A loop phenylalanine, flanked by a histidine and an asparagine, marked the site addressed on a DUF3168 domain-containing protein from Erysipelothrix. The site also took in an arginine from the same loop and a helical face bearing both nonpolar and acidic side chains. The binder was a 119-residue nanobody.

Target sequence: MIEPLIVEHLSDKLSVFVGLEHPDKKQDSYVVFEKTGSTRSNHLIGSMFAFQSYANSKFEASVLNQKVIDAILSLEHFNRVVSVKLNSDYDFTDTETKRYRYQAVFLIKHY

Starting nanobody sequence: EVQLQESGGGLVQAGGSLRLSCAASGRTSGIFTMGWFRQAPGKEREFVAEILWRSGYTYYADSVKGRFTISRDNAKNTVYLQMNSLKPEDTAVYYCAAILRGPDYGSYWGQGTQVTVSS

The two are predicted to dock like this:
Amino acid sequence: MIEPLIVEHLSDKLSVFVGLEHPDKKQDSYVVFEKTGSTRSNHLIGSMFAFQSYANSKFEASVLNQKVIDAILSLEHFNRVVSVKLNSDYDFTDTETKRYRYQAVFLIKHY
Amino acid sequence: EVQLQESGGGLVQAGGSLRLSCAASGRTSGIFTMGWFRQAPGKEREFVAEILWRSGYTYYADSVKGRFTISRDNAKNTVYLQMNSLKPEDTAVYYCAAILRGPDYGSYWGQGTQVTVSS
């Protein structure tokens, strides 16, 4: 699974909490992500990931979202990663928690 | 800059074992991942195994899971591939690869070592 590589890469590139689950302690800004689907063909895996950037304002969430996008696009430099494509990104305020949130959806082809 | 040197390849009978080593030398402080790829004649280069340098997390191609083990010695800047229960289809040139961060950012490859498994 590629998630450990992504967690280490984003954690190294970003100054906020990055994980597959929401942080246990309150954070002003953080990133969580989840796999929303995958396909397998030959020796390659196509993985769809949704990255969610949380912050205390819409502007701060959008800035964090852009940093996530830049960091995820840089995954193409890894030997195990074949391609990275931004599918979409948008304001996705979490109405349940009433937290500002942007979402970026990526298709990542990898081994 | 970093240089990667593989060793441990050779000829072995099916069912046998080999251990490959890859030593990184030069400016090694930026190593982020190390791993192994292989290429058989007339085939595309294939991922084999990867280790995340700091955490030690490992990942394997399905074709080698349960037979191959990647490990590292951070003090020696060396990655190992223990190959057990070898099959003729494991015959290939095995390449060590590293991803570096920081001032030596980039993808680095060894020259390869031949592994031949006879039936």
């Amino acid at each position: 699974m590629i998630e450990p590589l992504i967690v280490e890469h984003l954690s190294d590139k970003l100054s906020v909490f990055v994980g597959l689950e929401h942080p246990d302690k309150k954070q002003d800004s953080y990133v969580v992500f989840e796999k929303t689907g995958s396909t397998r063909s030959n020796h390659l895996i196509g993985s769809m990931f949704a990255f969610q950037s949380y912050a205390n304002s819409k502007f701060e969430a959008s800035v964090l979202n852009q940093k996530v996008i830049d960091a995820i696009l840089s995954l193409e430099h890894f030997n195990r990663v074949v391609s990275v494509k931004l599918n979409s990104d948008y304001d996705f305020t979490d109405t349940e928690t009433k937290r500002y949130r942007y979402q970026a959806v990526f298709l990542i082809k990898h081994y | 800059e970093v240089q990667l040197q593989e060793s441990g390849g050779g000829l072995v009978q099916a069912g046998g074992s080999l251990r490959l080593s890859c030593a990184a030398s030069g400016r090694t402080s930026g190593i982020f991942t190390m791993g192994w790829f292989r290429q058989a004649p007339g085939k595309e280069r294939e991922f084999v195994a990867e280790i995340l340098w700091r955490s030690g997390y490992t990942y394997y191609a399905d074709s080698v899971k349960g037979r191959f083990t990647i490990s590292r010695d951070n003090a020696k800047n060396t990655v190992y591939l223990q190959m057990n229960s070898l099959k003729p289809e494991d015959t290939a040139v095995y390449y060590c690869a590293a991803i570096l961060r920081g001032p030596d950012y980039g993808s680095y490859w060894g020259q390869g070592t031949q592994v031949t498994v006879s039936s």

All structures and binding outcomes were computed, and none was measured. Residues were numbered sequentially along each chain rather than by an antibody convention.

In the starting model, the nanobody's CDR1 and CDR2 loops covered the target helix around Pro4, Leu5, Glu8 and His9, while CDR3 and several framework residues met the stretch from His77 to Arg80. Each candidate carried one swap and was compared with the current lead, initially the starting design.

The first candidate carried p.Ile99Val in CDR3, where isoleucine rested against target Phe78. With this swap, the binder was predicted to grip the target about as well, and the current lead stayed. Valine still reached Phe78, suggesting that the missing methyl group contributed little.

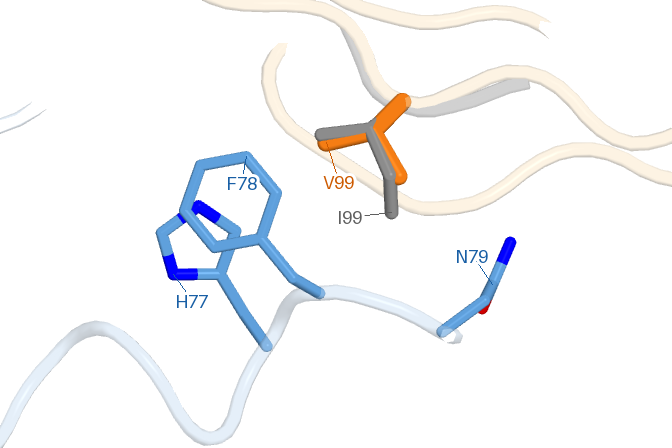
The p.Ile99Val swap, with the old side chain in gray, the new one in orange, and target His77, Phe78 and Asn79 in blue. Dashes in these pictures mark polar contacts in a single prediction; the discussion ignores those that don't recur across predictions.

In CDR2, p.Leu52Glu replaced a leucine lying against target Pro4, Leu5 and Glu8. Predicted binding was greatly weakened, and leucine was kept. The complex could not be modelled reliably, perhaps because a carboxylate suited neither the nonpolar patch nor the neighboring Glu8.

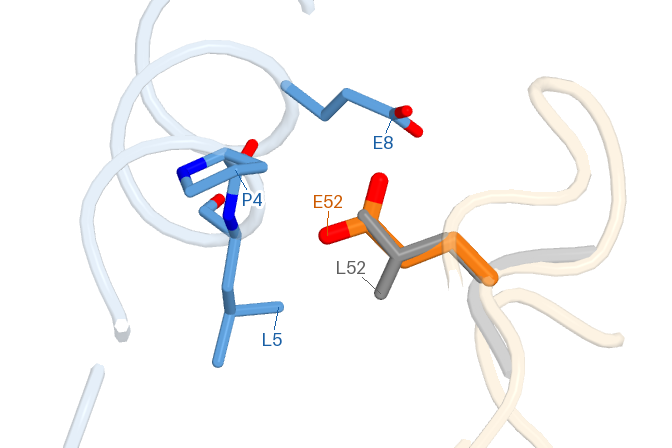
The p.Leu52Glu swap overlaid on the earlier pose, with target Pro4, Leu5 and Glu8.

The swap p.Tyr59Phe removed the hydroxyl from a CDR2 residue touching target Met1, Arg80 and Tyr111. The modelled interface was plausibly as stable as before, so the current lead stood. Phenylalanine contacted Met1, Pro4 and Arg80, and the hydroxyl appeared dispensable.

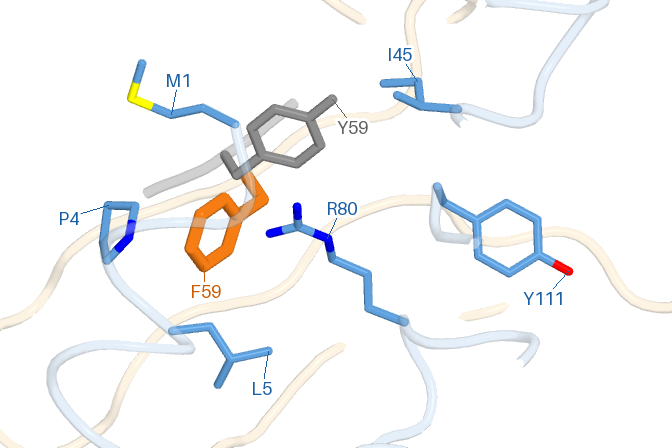
The p.Tyr59Phe swap near target Met1, Pro4, Arg80 and Tyr111.

With p.Leu52Arg, a positive side chain replaced the leucine covering target Pro4, Leu5 and Glu8. Predicted binding went down sharply, and the swap was dropped. No dependable binding arrangement emerged. Any attraction to Glu8 apparently could not replace the fit of a compact hydrophobic group.

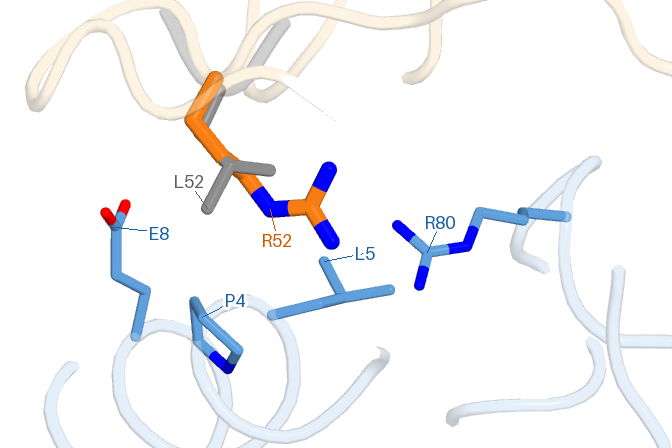
The p.Leu52Arg swap overlaid on the earlier pose, with target Pro4, Leu5, Glu8 and Arg80.

Next, p.Tyr59His changed the ring that met target Met1, Arg80 and Tyr111. This binder was expected to grip about equally well and was not adopted. Histidine leaned on Arg80 and hydrogen-bonded to it and to the backbones of Met1 and Tyr111, possibly offsetting the reduced packing.

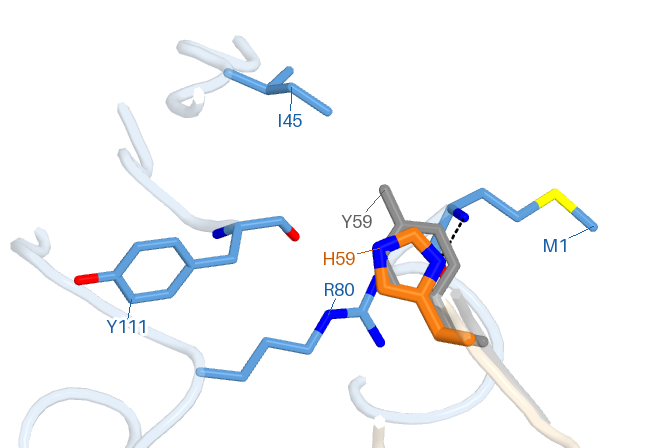
The p.Tyr59His swap beside target Met1, Arg80 and Tyr111.

In CDR1, p.Phe32Arg replaced a ring nestled against target Glu8, His9 and Phe78. Computed binding weakened, and phenylalanine was retained. Arginine kept the Phe78 contact, hydrogen-bonded to His9 and formed a salt bridge with Asp12. These polar links seemed a poor trade for a ring spanning helix and loop.

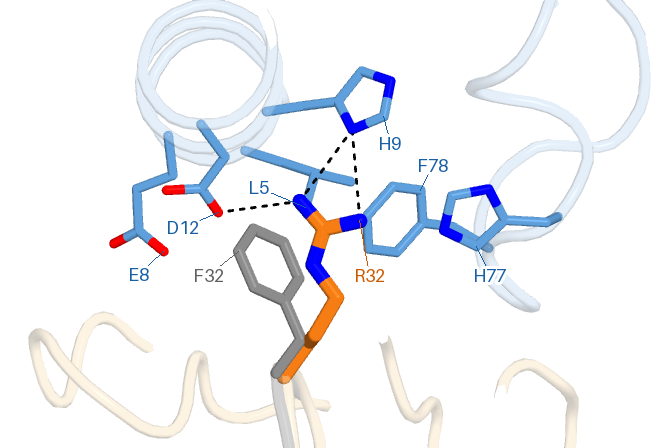
The p.Phe32Arg swap among target Glu8, His9, Asp12 and Phe78.

The CDR2 swap p.Tyr57Met altered a residue lying on target Pro4. The modelled interface was plausibly less stable, and tyrosine stayed. Methionine also touched Pro4, so the contacts alone did not explain the decline.

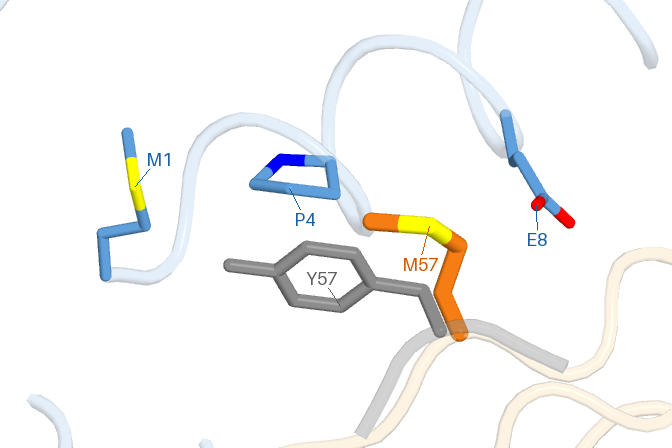
The p.Tyr57Met swap with target Met1, Pro4 and Glu8.

Another candidate, p.Tyr59Arg, replaced the tyrosine adjoining target Met1, Arg80 and Tyr111. Predicted binding fell steeply, and the candidate was discarded. The binder could not be placed with confidence, with repulsion between the new arginine and target Arg80 a likely cause.

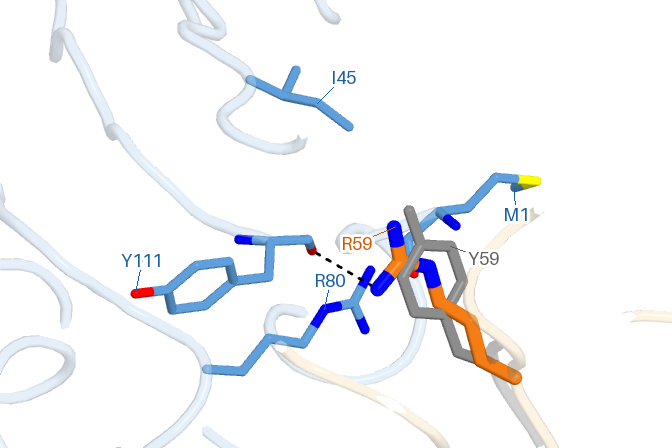
The p.Tyr59Arg swap near target Met1, Arg80 and Tyr111.

In p.Ser55Asp, aspartate replaced a CDR2 serine that hydrogen-bonded to target Glu8. This binder was predicted to grip far worse, and serine was kept. The model settled on no trustworthy pose, probably because a hydrogen-bond donor had become a negative charge facing another.

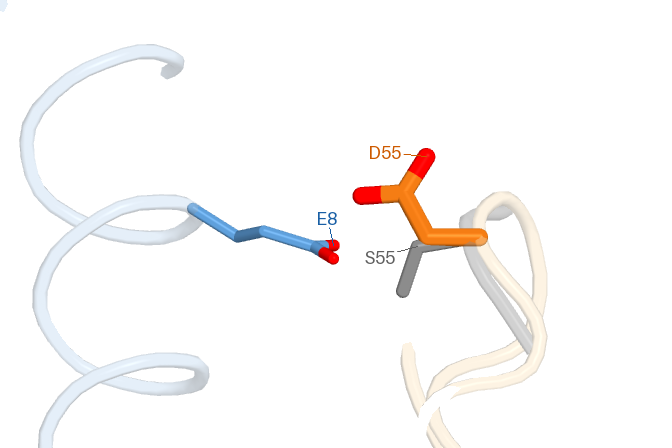
The p.Ser55Asp swap overlaid on the earlier pose, with target Glu8.

At the base of CDR3, p.Ala97Tyr enlarged a residue that only grazed target Asn79. Predicted binding improved, and this candidate became the current lead. Tyrosine packed against Asn79, and binder Ile99 gained a contact with it too. The ring probably filled space that alanine had left open.

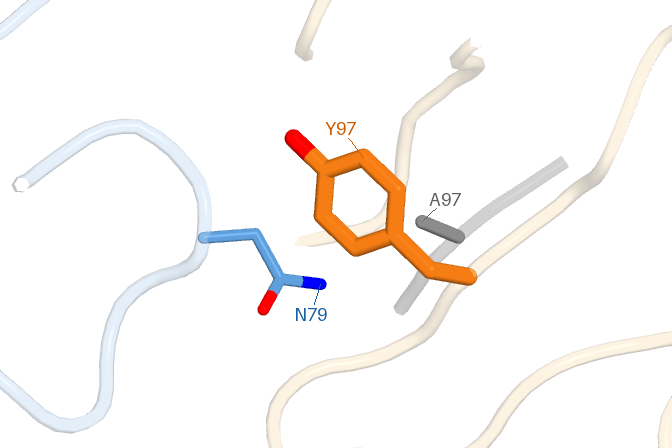
The p.Ala97Tyr swap beside target Asn79.

The swap p.Tyr97Gln then exchanged that ring on target Asn79 for a flexible amide. The predicted interface was plausibly much less stable, so Tyr97 remained. No reliable pose was obtained. Although two amides can hydrogen-bond, this position seemed to prefer a broad, rigid surface.

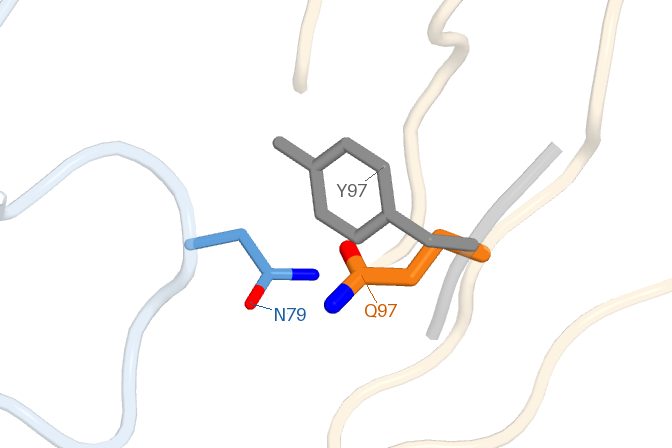
The p.Tyr97Gln swap beside target Asn79.

With Tyr97 in place, p.Tyr57Met again replaced the ring on target Pro4. Predicted binding stayed put, as did the current lead. Methionine preserved the Pro4 contact, as it had before. Its earlier penalty may have depended on the surrounding sequence or reflected variability in the predictions.

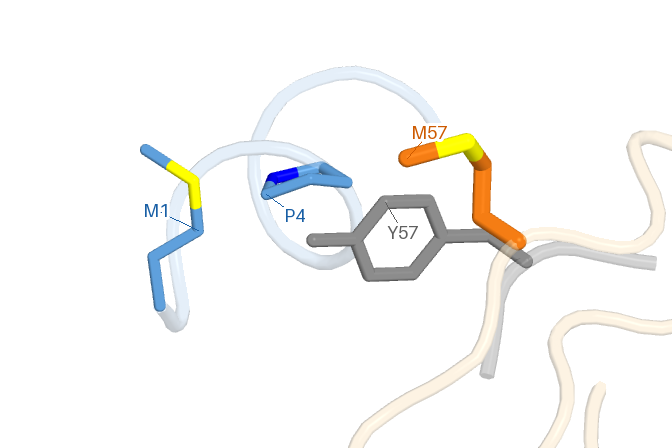
The p.Tyr57Met swap with target Met1 and Pro4.

In CDR3, p.Gly106Lys replaced a glycine that had no consistent contact with the target. This binder was predicted to grip better and became the current lead, carrying Tyr97 and Lys106. Lysine made no lasting contact either. Elsewhere, binder Arg54 gained a salt bridge with target Asp12, and binder Asp104 gained packing and a backbone hydrogen bond with target His77. Binder Thr33 and Ile99 lost their respective contacts with Phe78 and His77. The benefit was probably indirect, perhaps arising from a change in loop shape once the flexible glycine was gone.

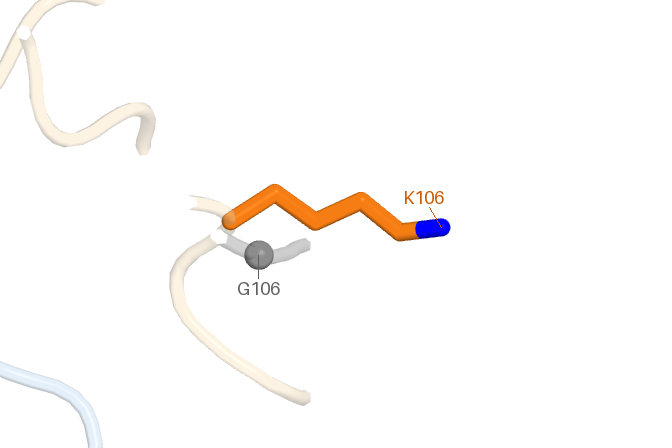
The p.Gly106Lys swap, with no target residue near enough to be drawn.

The candidate p.Tyr97Val put a small branched side chain in place of the ring on target Asn79. Computed binding weakened, and tyrosine was retained. Valine scarcely reached Asn79, and binder Ser107 lost its hydrogen bond to that residue, supporting the inference that reach mattered here.

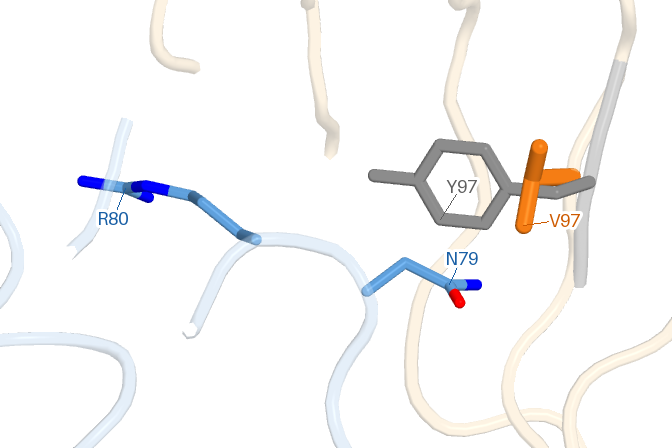
The p.Tyr97Val swap near target Asn79 and Arg80.

With p.Leu52Phe, a larger hydrophobic residue replaced the leucine on target Pro4, Leu5 and Glu8. The modelled interface was plausibly far less stable, and the swap was rejected. Phenylalanine touched the same residues, but the salt bridge from binder Arg54 to target Asp12 disappeared. The ring's bulk may have disturbed how CDR2 sat on the helix.

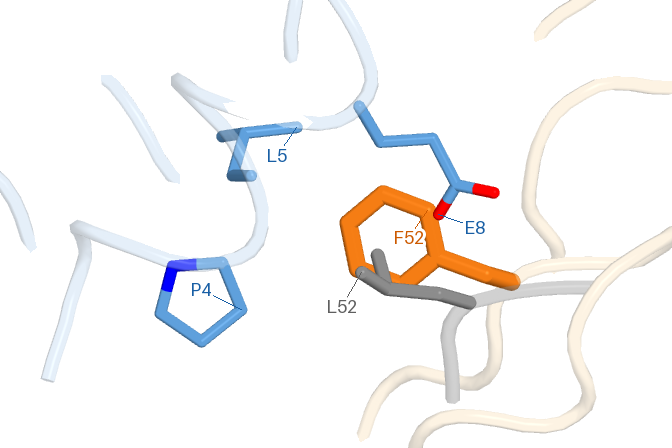
The p.Leu52Phe swap against target Pro4, Leu5 and Glu8.

The CDR3 swap p.Asp104Asn neutralized a residue that met target His77 through packing and a backbone hydrogen bond. Predicted binding held roughly level, leaving the current lead in place. Asparagine kept only the packing, so neither the charge nor that bond appeared essential.

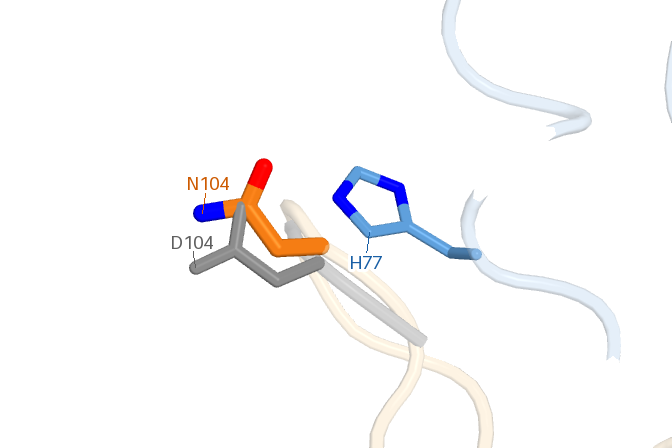
The p.Asp104Asn swap beside target His77.

In p.Tyr59Asp, an acid replaced the tyrosine that touched target Met1, Arg80 and Tyr111 and, in the current lead, hydrogen-bonded to the Tyr111 backbone. The binder was expected to grip about the same, and tyrosine stayed. Aspartate contacted Met1 and Arg80, forming a hydrogen bond to the former's backbone and a salt bridge with the latter. Charge pairing may have compensated for the lost ring.

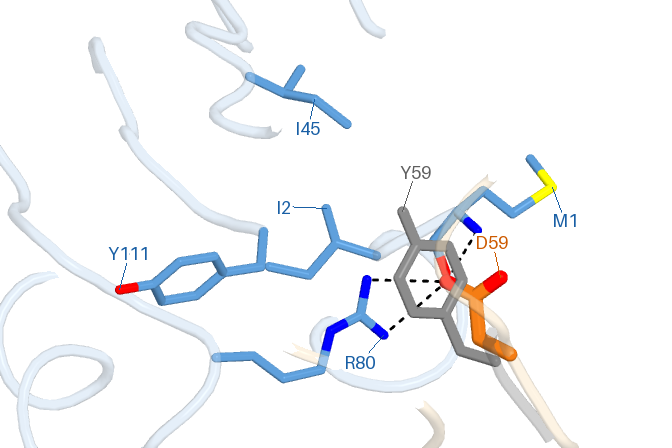
The p.Tyr59Asp swap among target Met1, Arg80 and Tyr111.

The swap p.Ile99Asp introduced a carboxylate where CDR3 isoleucine lay against target Phe78. Predicted binding improved greatly, and the candidate became the current lead. Aspartate packed against Phe78 and Asn79 and hydrogen-bonded to both the backbone and side chain of Asn79. Binder Tyr105 gained hydrogen bonds to target Lys13 and Ser74, along with packing on Ser74. Meanwhile, binder Asp104 lost its His77 contacts, and binder Tyr59 lost its bond to the Tyr111 backbone. Aspartate probably satisfied donors on the target loop that neither isoleucine nor valine could, although the new Tyr105 contacts may also have contributed.

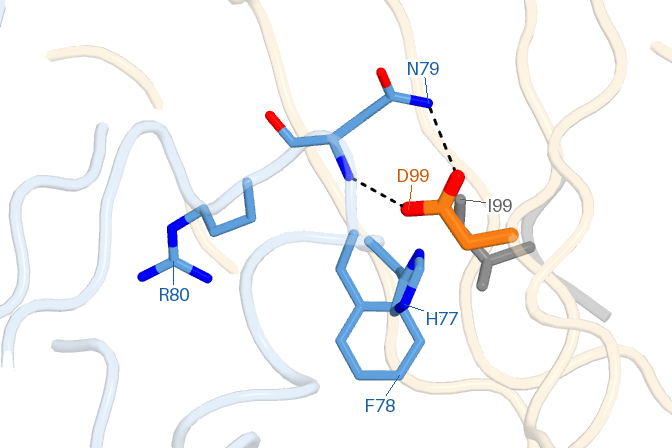
The p.Ile99Asp swap with target His77, Phe78, Asn79 and Arg80.

In CDR1, p.Phe32Tyr added a hydroxyl to the ring surrounded by target Leu5, Glu8, His9 and Phe78. The modelled interface was plausibly less stable, and phenylalanine was kept. Tyrosine retained those contacts and added hydrogen bonds to the backbones of Glu8 and His9. These may not have repaid the cost of removing water from the hydroxyl and fitting it against the helix.

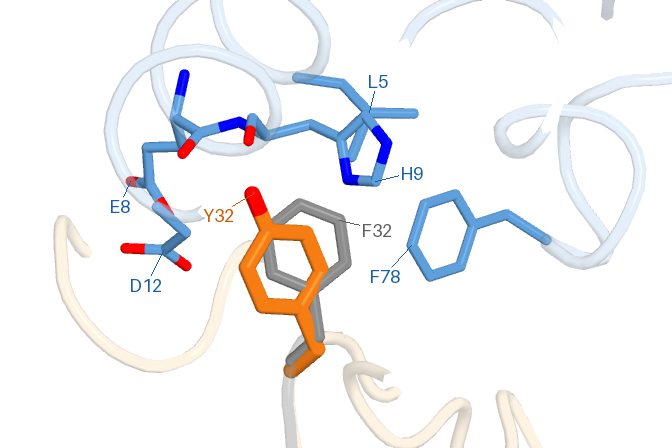
The p.Phe32Tyr swap among target Leu5, Glu8, His9 and Phe78.

The best design overall carried p.Ala97Tyr + p.Ile99Asp + p.Gly106Lys. It was predicted to bind far better than the starting nanobody, and its interface was modelled with confidence.

Final nanobody sequence: EVQLQESGGGLVQAGGSLRLSCAASGRTSGIFTMGWFRQAPGKEREFVAEILWRSGYTYYADSVKGRFTISRDNAKNTVYLQMNSLKPEDTAVYYCYADLRGPDYKSYWGQGTQVTVSS

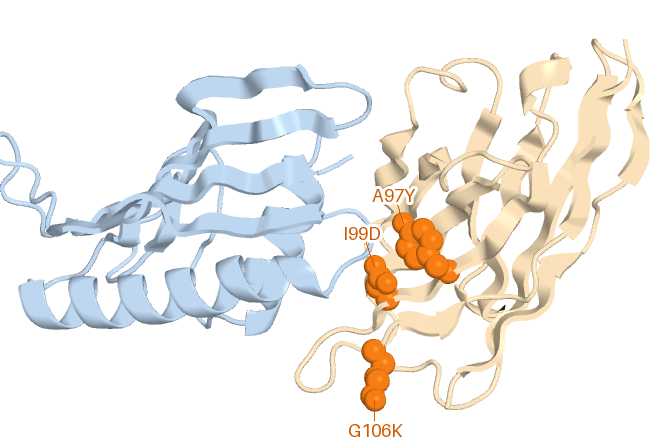
The whole final complex, with the target in pale blue, the binder in pale orange, and side chains that differ from the start as orange spheres.

Taken together, the predictions favored close engagement of the target loop at Phe78 and Asn79. This came from a large aromatic side chain at binder position 97, where alanine, valine and glutamine all fared worse, and a short hydrogen-bond acceptor, aspartate, at 99. Lysine was preferred to glycine at 106, apparently indirectly. Binder Phe37 and Trp109 also bordered Asn79, and salt bridges joined binder Glu50 to target Arg80, binder Asp62 to target Arg40, and binder Arg54 and Arg101 to target Asp12, although none of these binder positions was varied.

Against the target helix, the predictions favored nonpolar side chains of a particular size, phenylalanine at binder position 32 and leucine at 52, with serine at 55 as a partner for Glu8 and tyrosine as the safer choice at 57. Position 59 was permissive, accepting tyrosine, phenylalanine, histidine or aspartate. The models disfavored charge or extra bulk at 52, polar groups at 32 even when they added hydrogen bonds, and like charges placed face to face, as with aspartate at 55 near target Glu8 or arginine at 59 near target Arg80.